# A nanobody against a DUF7718 domain-containing protein

The target is a DUF7718 domain-containing protein from Candidatus Hakubella thermalkaliphila.

Target sequence: MPTQEKWTNRLTHQDRIEVRITKRGKEVLHFSVQYLAEMAGDWKPIMRYDTAHGGPHMDISRPDGTAERRWLKISDPGVALNYAISDIQERWESYRAEYERGRRLK

Starting nanobody, numbered sequentially along the chain: QVQLVESGGGVVQTGDSLMLSCTVSGHISSSQSVGWFRQTPRKQREFVAAIAGKKSIEIYGNSVKGRFTVSRDNAKNMVYLRMNSLKPEDTAVYFCAVEKPGSPVLFEEDDYAYWGQGTQVTVSS

Folding the sequences together gives this model.
């Protein structure tokens, strides 16, 4: 019987990670890990790792509403989940800066 | 400014073990991943394994999962690849590499900016 887990990790007052996991026992079946940043009073999705569309991938959002998708070379969803959380925890500032750079180039 | 030197390659027989070492000199962030790739004459470089982030998350290519172990000693700026149960298909030049600064690492050749010269591993049948 698959179960669902959801939680939030606050990085700063303006930055958080939202995690959703679908498990069967100890096995991770699907996940979504999203980094959101607050800008001018609104929470913006900056980037997301998830397992939709056939496997683990990363979507990087742009201010114009488009996104760049890159596929992970990690087939195990549990390993991909651990990597996704760790990557955002370590690199969220870079992801935010790149998004903010896209806003200024408009 | 970043230099990588691989060592430990050689000629071994099927079923043998071998450990490769990668010395990383110069400045890199502790969050930058270090990866191992291998190349045969007829193919592009193949991802083998990587150790990623400050939490040292181990990532393995499917062809080596369960046989190879990647590890890191941050105090010595060393990354290791222990290769067990070697097969003739593992014959290749093995390279270590450091990810591009500030970029997500998805374990593809294009995610890495600094490369060693490579060390030959030959597995005879």
């Amino acid at each position: 019987m698959p179960t669902q887990e959801k939680w939030t990790n606050r990085l700063t007052h303006q930055d958080r990670i939202e995690v959703r996991i679908t498990k069967r026992g100890k096995e991770v079946l699907h996940f979504s890990v999203q980094y959101l940043a607050e800008m001018a009073g609104d929470w913006k999705p900056i980037m997301r790792y998830d397992t939709a569309h056939g496997g683990p991938h990363m979507d990087i959002s742009r201010p114009d509403g488009t996104a760049e998708r890159r596929w992970l070379k990690i087939s195990d969803p549990g390993v991909a989940l651990n990597y996704a959380i760790s990557d955002i925890q370590e690199r969220w500032e870079s992801y935010r800066a790149e998004y903010e750079r896209g806003r200024r180039l408009k | 400014q970043v230099q990588l030197v691989e060592s430990g390659g050689g000629v071994v027989q099927t079923g043998d073990s071998l450990m490769l070492s990668c010395t990383v000199s110069g400045h890199i962030s502790s969050s930058q991943s270090v990866g191992w790739f291998r190349q045969t004459p007829r193919k592009q470089r193949e991802f083998v394994a990587a150790i990623a982030g400050k939490k040292s998350i181990e990532i393995y290519g499917n062809s080596v999962k369960g046989r190879f172990t990647v590890s890191r000693d941050n105090a010595k700026n060393m990354v290791y690849l222990r290769m067990n149960s070697l097969k003739p298909e593992d014959t290749a030049v093995y390279f270590c590499a450091v990810e591009k600064p500030g970029s997500p690492v998805l374990f593809e050749e294009d995610d890495y900016a600094y490369w060693g010269q490579g060390t030959q591993v030959t597995v005879s049948s």

All structures and binding effects here are computed predictions that only experiments could confirm.

## CDR2 and its neighbouring loops

The first step combines Glu58Ile and Ile59Leu in the binder's CDR2, and the model suggests lower affinity than before. Glu58 originally grazes the target's Val79, while Ile59 rests against target Ile74. The variant cannot be placed reliably, so neither the lost charge nor the altered branching can be singled out. The parent sequence, the best design so far, stays unchanged.

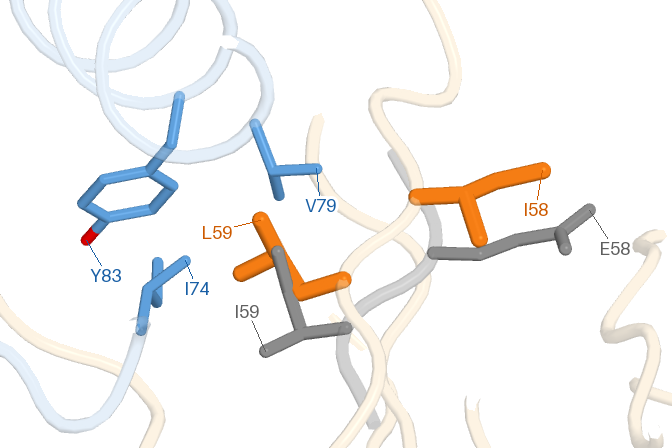
Glu58Ile and Ile59Leu near target Ile74, Val79 and Tyr83, with old side chains gray, new ones orange and target residues blue. Throughout, dashed lines are the polar contacts of just the one model drawn; a bond that most other predictions lack is treated as absent in the text.

The binder bearing Ile57Asn and Asp111Glu is predicted to underperform the parent sequence. Ile57 in CDR2 lightly touches the target's helical Asn82, Tyr83 and Ser86, and Asp111 in CDR3 forms a salt bridge with target Arg70. Asparagine may suit the aromatic surface less well, but no dependable pose emerges to show it.

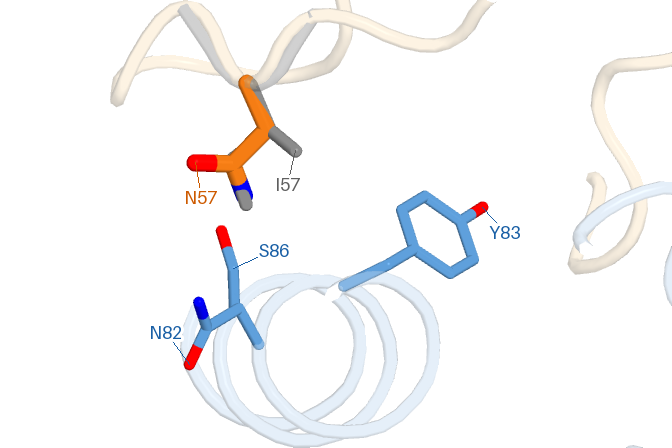
Ile57Asn laid onto the earlier pose, beside target Asn82, Tyr83 and Ser86.

If Ser31Asp and Glu58Ile are made together, binding is likely to be poorer. Ser31 in CDR1 hydrogen-bonds through its backbone to target Arg91. Aspartate could be repelled by the target's nearby Glu90, although the pose is uncertain and Glu58Ile is shared with the first step.

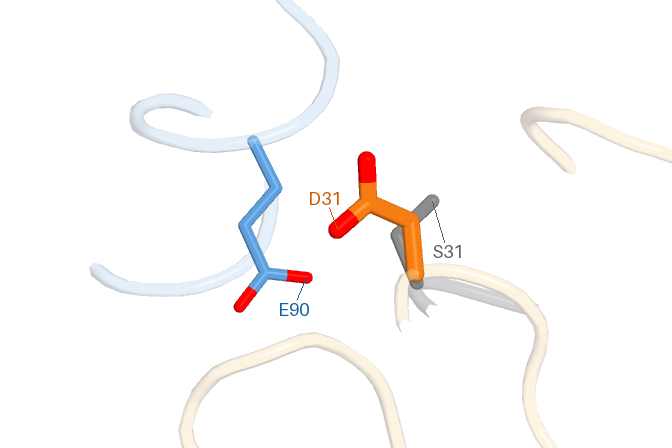
Ser31Asp laid onto the earlier pose, near target Glu90.

## CDR3 and CDR1 along the target's helical face

The model suggests that Gly102Val in CDR3 raises affinity. Glycine makes no lasting contact, whereas valine lies against target Tyr95, plausibly burying nonpolar surface. Binder Ser31 also settles against target Arg91, though the binder's Lys65 loses its salt bridge to target Asp76 and its Glu108 loses contact with target Lys73. Val102 joins the parent sequence.

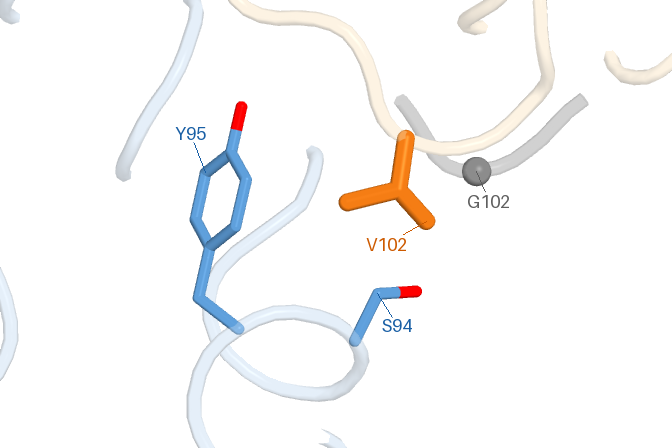
Gly102Val beside target Ser94 and Tyr95.

The binder carrying Gln32Trp in CDR1 and Ala113Gly in CDR3 is predicted to fall far below the parent sequence. Neither original residue touches the target consistently, and the variant has no trustworthy placement, so the contacts offer no explanation.

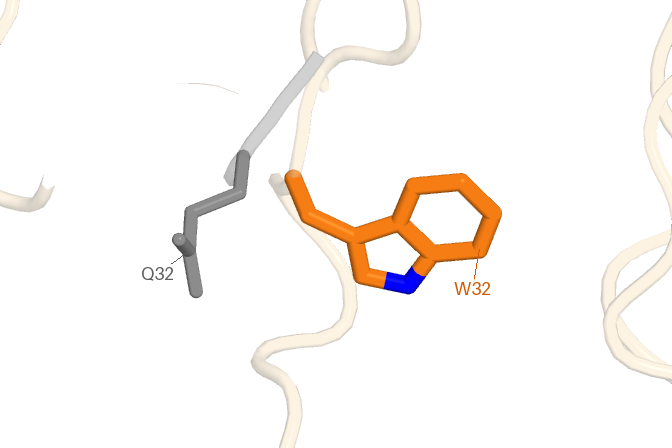
Gln32Trp, with no target residue close enough to be drawn.

If Gln32Trp is made alone, binding is likely to be far poorer. Again the pose is unresolved, so Ala113Gly is not needed for the drop. With no steady glutamine contact to lose, the cause may be that this parent sequence accommodates the bulky indole ring poorly.

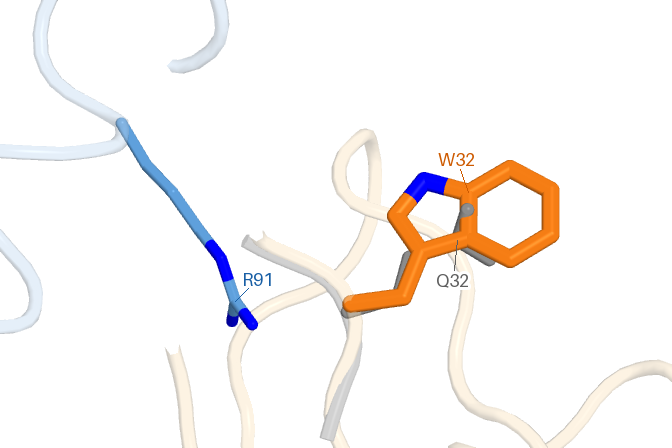
Gln32Trp near target Arg91.

The model suggests that Gln32Trp with Asp111Glu leaves affinity far lower than before. Glutamate keeps the charge that Asp111 offers target Arg70, but no reliable complex results. Since Trp32 alone behaves similarly, this step says little about position 111.

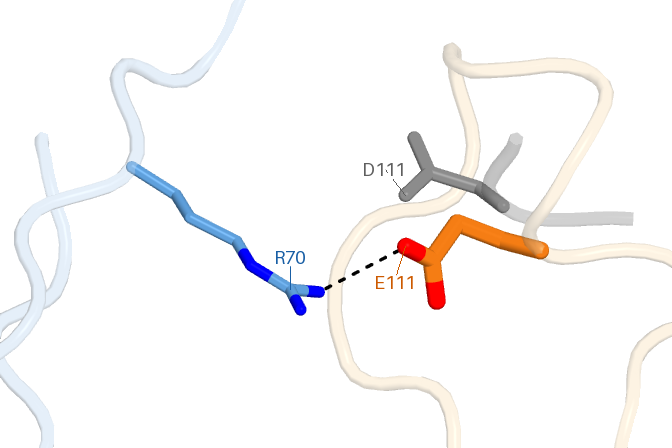
Asp111Glu beside target Arg70.

## CDR3 against the target's strands and loop

The binder with Pro101Gln and Phe107Ser is expected to do far worse than the parent sequence. Pro101 accepts a backbone hydrogen bond from target Arg91, and Phe107 lies along the target's Leu72, Lys73 and Ile74 loop. Losing proline's rigidity or the phenyl ring's nonpolar surface could each explain the uncertain pose.

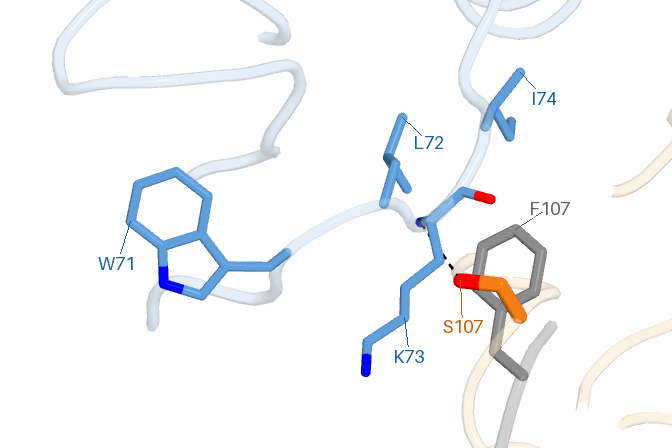
Phe107Ser beside target Trp71, Leu72, Lys73 and Ile74.

With Pro101Ala and Val105Ile, binding is likely to be far poorer, and the placement is unreliable. Alanine retains the carbonyl that bonds to target Arg91 but may loosen CDR3. Isoleucine adds bulk where Val105 already meets target Arg70, so crowding is another possibility.

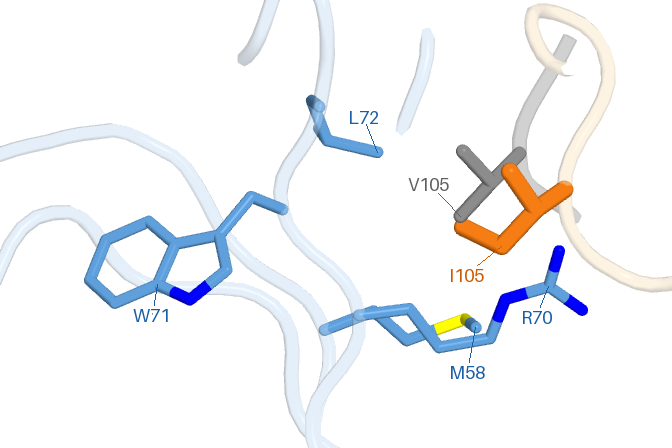
Val105Ile among target Met58, Arg70, Trp71 and Leu72.

The model suggests that Pro104Glu with Phe107Leu leaves affinity far lower, with no credible pose. Pro104 nestles against target Met58 and Tyr95, and its backbone hydrogen-bonds to target Tyr83. A carboxylate probably suits this largely nonpolar site badly, while leucine offers the target's loop less surface than Phe107. Their effects cannot be separated.

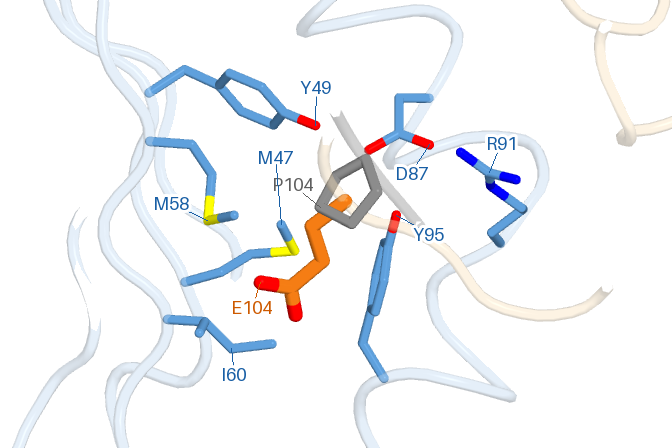
Pro104Glu laid onto the earlier pose, with target residues including Met58, Asp87, Arg91 and Tyr95.

The binder bearing Leu106Gln and Asp111Glu is predicted to outperform the parent sequence. Leu106 leans on target Tyr83, whereas glutamine's amide hydrogen-bonds to the backbone of target Trp71. Glu111 preserves the salt bridge to target Arg70.

Elsewhere, binder Ser103 trades its backbone bond to target Arg91 for side-chain bonds to Asp87 and Arg91, and binder Ser31 regains its backbone bond to Arg91. Binder Asn62 and Pro104 lose touch with target Ser75 and Met58, respectively. The new polar contacts may outweigh these losses, but neither replacement earns the credit alone. Both are carried forward.

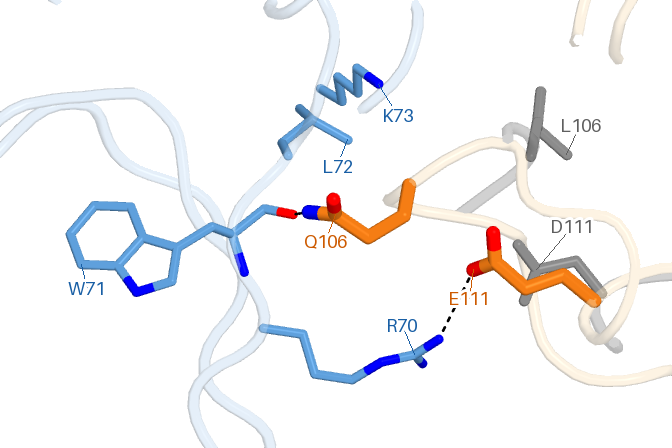
Leu106Gln and Asp111Glu beside target Arg70, Trp71, Leu72 and Lys73, with the old binder laid onto the new pose.

## Around the target's Lys73, Tyr83 and Arg91

If Gln32Trp and Glu108Asp are made, binding is likely to be far poorer. Gln32 only brushes target Arg91, as Glu108 does target Lys73. The variant cannot be positioned with confidence, and either the added bulk or the shortened acid could be responsible.

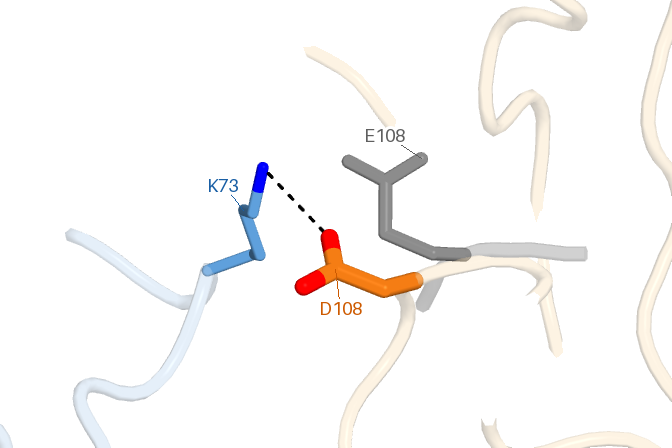
Glu108Asp near target Lys73.

The model suggests that Ser33Glu with Phe107Tyr leaves affinity far lower than before. Ser33 in CDR1 has no stable contact, while Phe107 now sits against target Lys73, Ile74 and Tyr83. Tyrosine's hydroxyl may be hard to bury there, but the pose is unsettled and the new charge at position 33 could also matter.

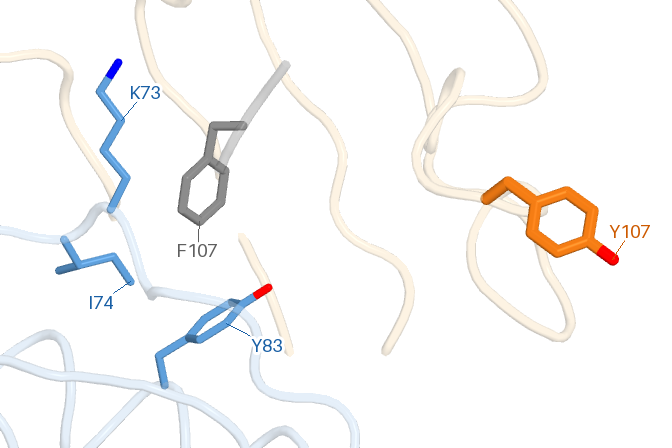
Phe107Tyr laid onto the earlier pose, among target Lys73, Ile74 and Tyr83.

The binder bearing Ser31Met is predicted to underperform the parent sequence. Serine touches target Arg91 and bonds to it through the backbone, whereas methionine spreads across target Tyr83, Ser86, Asp87, Glu90 and Arg91. Gains elsewhere include a salt bridge from binder Glu108 to target Lys73.

However, the binder loses Glu99's salt bridge to Arg91, Ser103's hydrogen bond to Asp87 and Ala52's contact with Tyr83. The wider coverage apparently fails to repay those losses, and the parent sequence keeps Ser31.

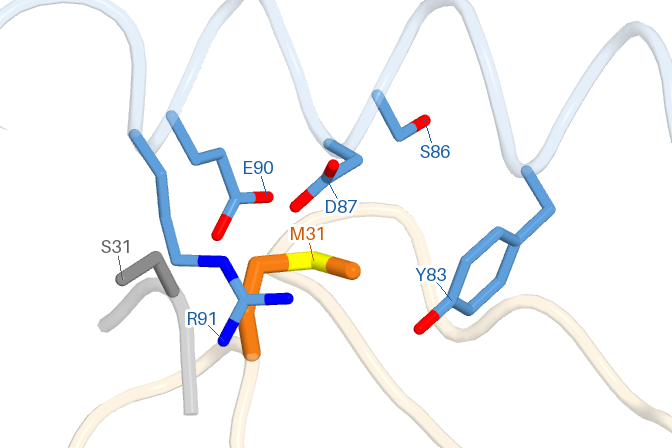
Ser31Met against target Tyr83, Ser86, Asp87, Glu90 and Arg91.

If Ser31Met and Gln32Trp are made together, binding is likely to be better. Met31 now makes no sustained contact. Instead, tryptophan turns Gln32's faint touch on target Arg91 into broad coverage of Tyr83, Ser86, Asp87, Glu90 and Arg91, with a hydrogen bond to Glu90. Its indole suits this patch by offering both a flat surface and an NH donor. The binder's Glu99 and Ser103 keep their bonds, while its Gln106 rests on target Lys73 and its Glu108 forms a salt bridge there.

Every earlier Trp32 variant retains Ser31, so Met31 may help CDR1 present the ring. This remains an inference, because Trp32 is never tried alone on this parent sequence. Both replacements are kept.

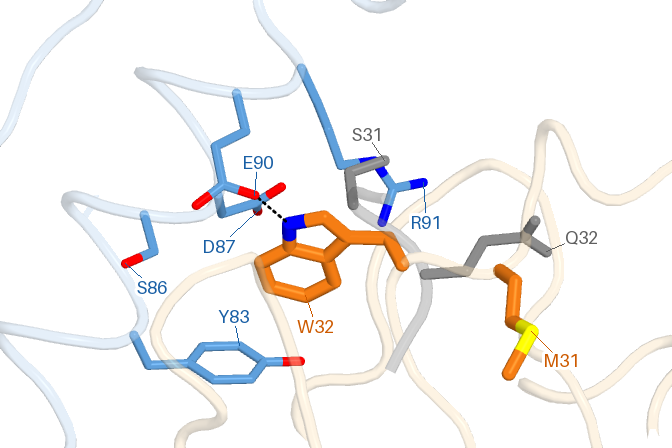
Ser31Met and Gln32Trp beside target Tyr83, Ser86, Asp87, Glu90 and Arg91.

The model suggests that Phe107Val with Glu108Asp leaves affinity far lower, without a dependable pose. Valine is probably too small to span target Ile74 and Tyr83 as Phe107 does, and aspartate may fall short of target Lys73.

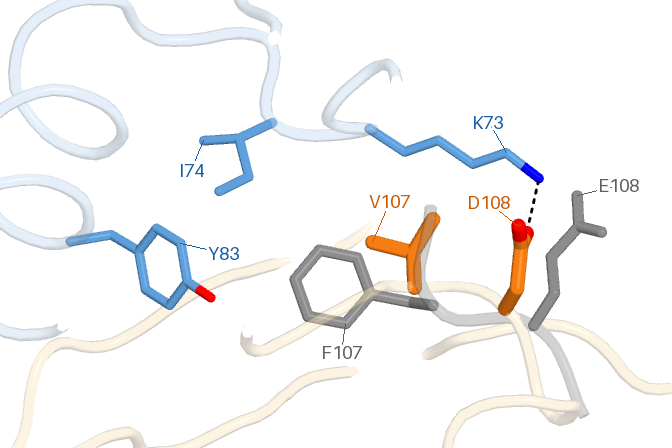
Phe107Val and Glu108Asp near target Lys73, Ile74 and Tyr83.

The binder with Glu108Asp alone is predicted to perform far below the parent sequence. Glutamate's salt bridge to target Lys73 disappears, and aspartate finds no steady partner. The pose shifts: binder Pro104 meets target Ile60, but binder Ser103 loses its hydrogen bonds to target Asp87, Arg91 and Tyr95. Reach therefore seems to matter as well as charge, and this replacement could account for the preceding drop by itself.

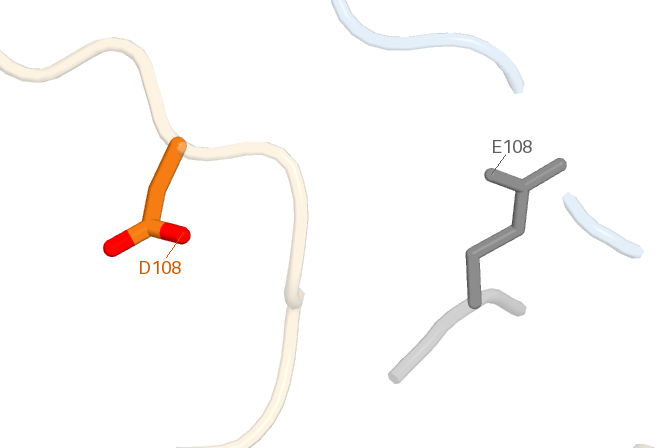
Glu108Asp, with the old binder laid onto the new pose and no target residue close enough to be drawn.

## The whole interface

The best design carries Ser31Met, Gln32Trp, Gly102Val, Leu106Gln and Asp111Glu. It is predicted to bind far better than the starting nanobody, with moderate confidence in the modelled interface.

Final sequence: QVQLVESGGGVVQTGDSLMLSCTVSGHISSMWSVGWFRQTPRKQREFVAAIAGKKSIEIYGNSVKGRFTVSRDNAKNMVYLRMNSLKPEDTAVYFCAVEKPVSPVQFEEDEYAYWGQGTQVTVSS

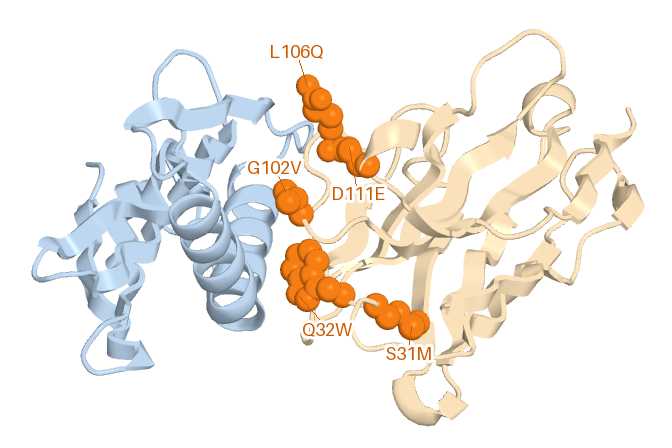
The final complex, with the target pale blue, the binder pale orange and side chains that differ from the start as orange spheres.

On the target's helical face, the predictions favor binder Trp32, accompanied by Met31, covering the patch from Tyr83 to Arg91. They also favor preserving the polar network, in which binder Glu99 pairs with target Arg91 and the small hydroxyl of Ser103 bonds to target Asp87, Arg91 and Tyr95.

Nonpolar binder residues supply much of the rest. Ile59 and Phe107 cover target Ile74 and Tyr83, Val102 now meets target Ile60, and Val105 lies against target Met58, Arg70 and Leu72. Along the target's basic edge, the predictions favor glutamates at binder positions 108 and 111 for Lys73 and Arg70, with Gln106 alongside.

They disfavor shortening Glu108 and introducing either Met31 or Trp32 without the other. Replacing Ile57, Ile59, Pro101, Pro104, Val105 or Phe107 also looks risky, although that evidence comes only from paired replacements.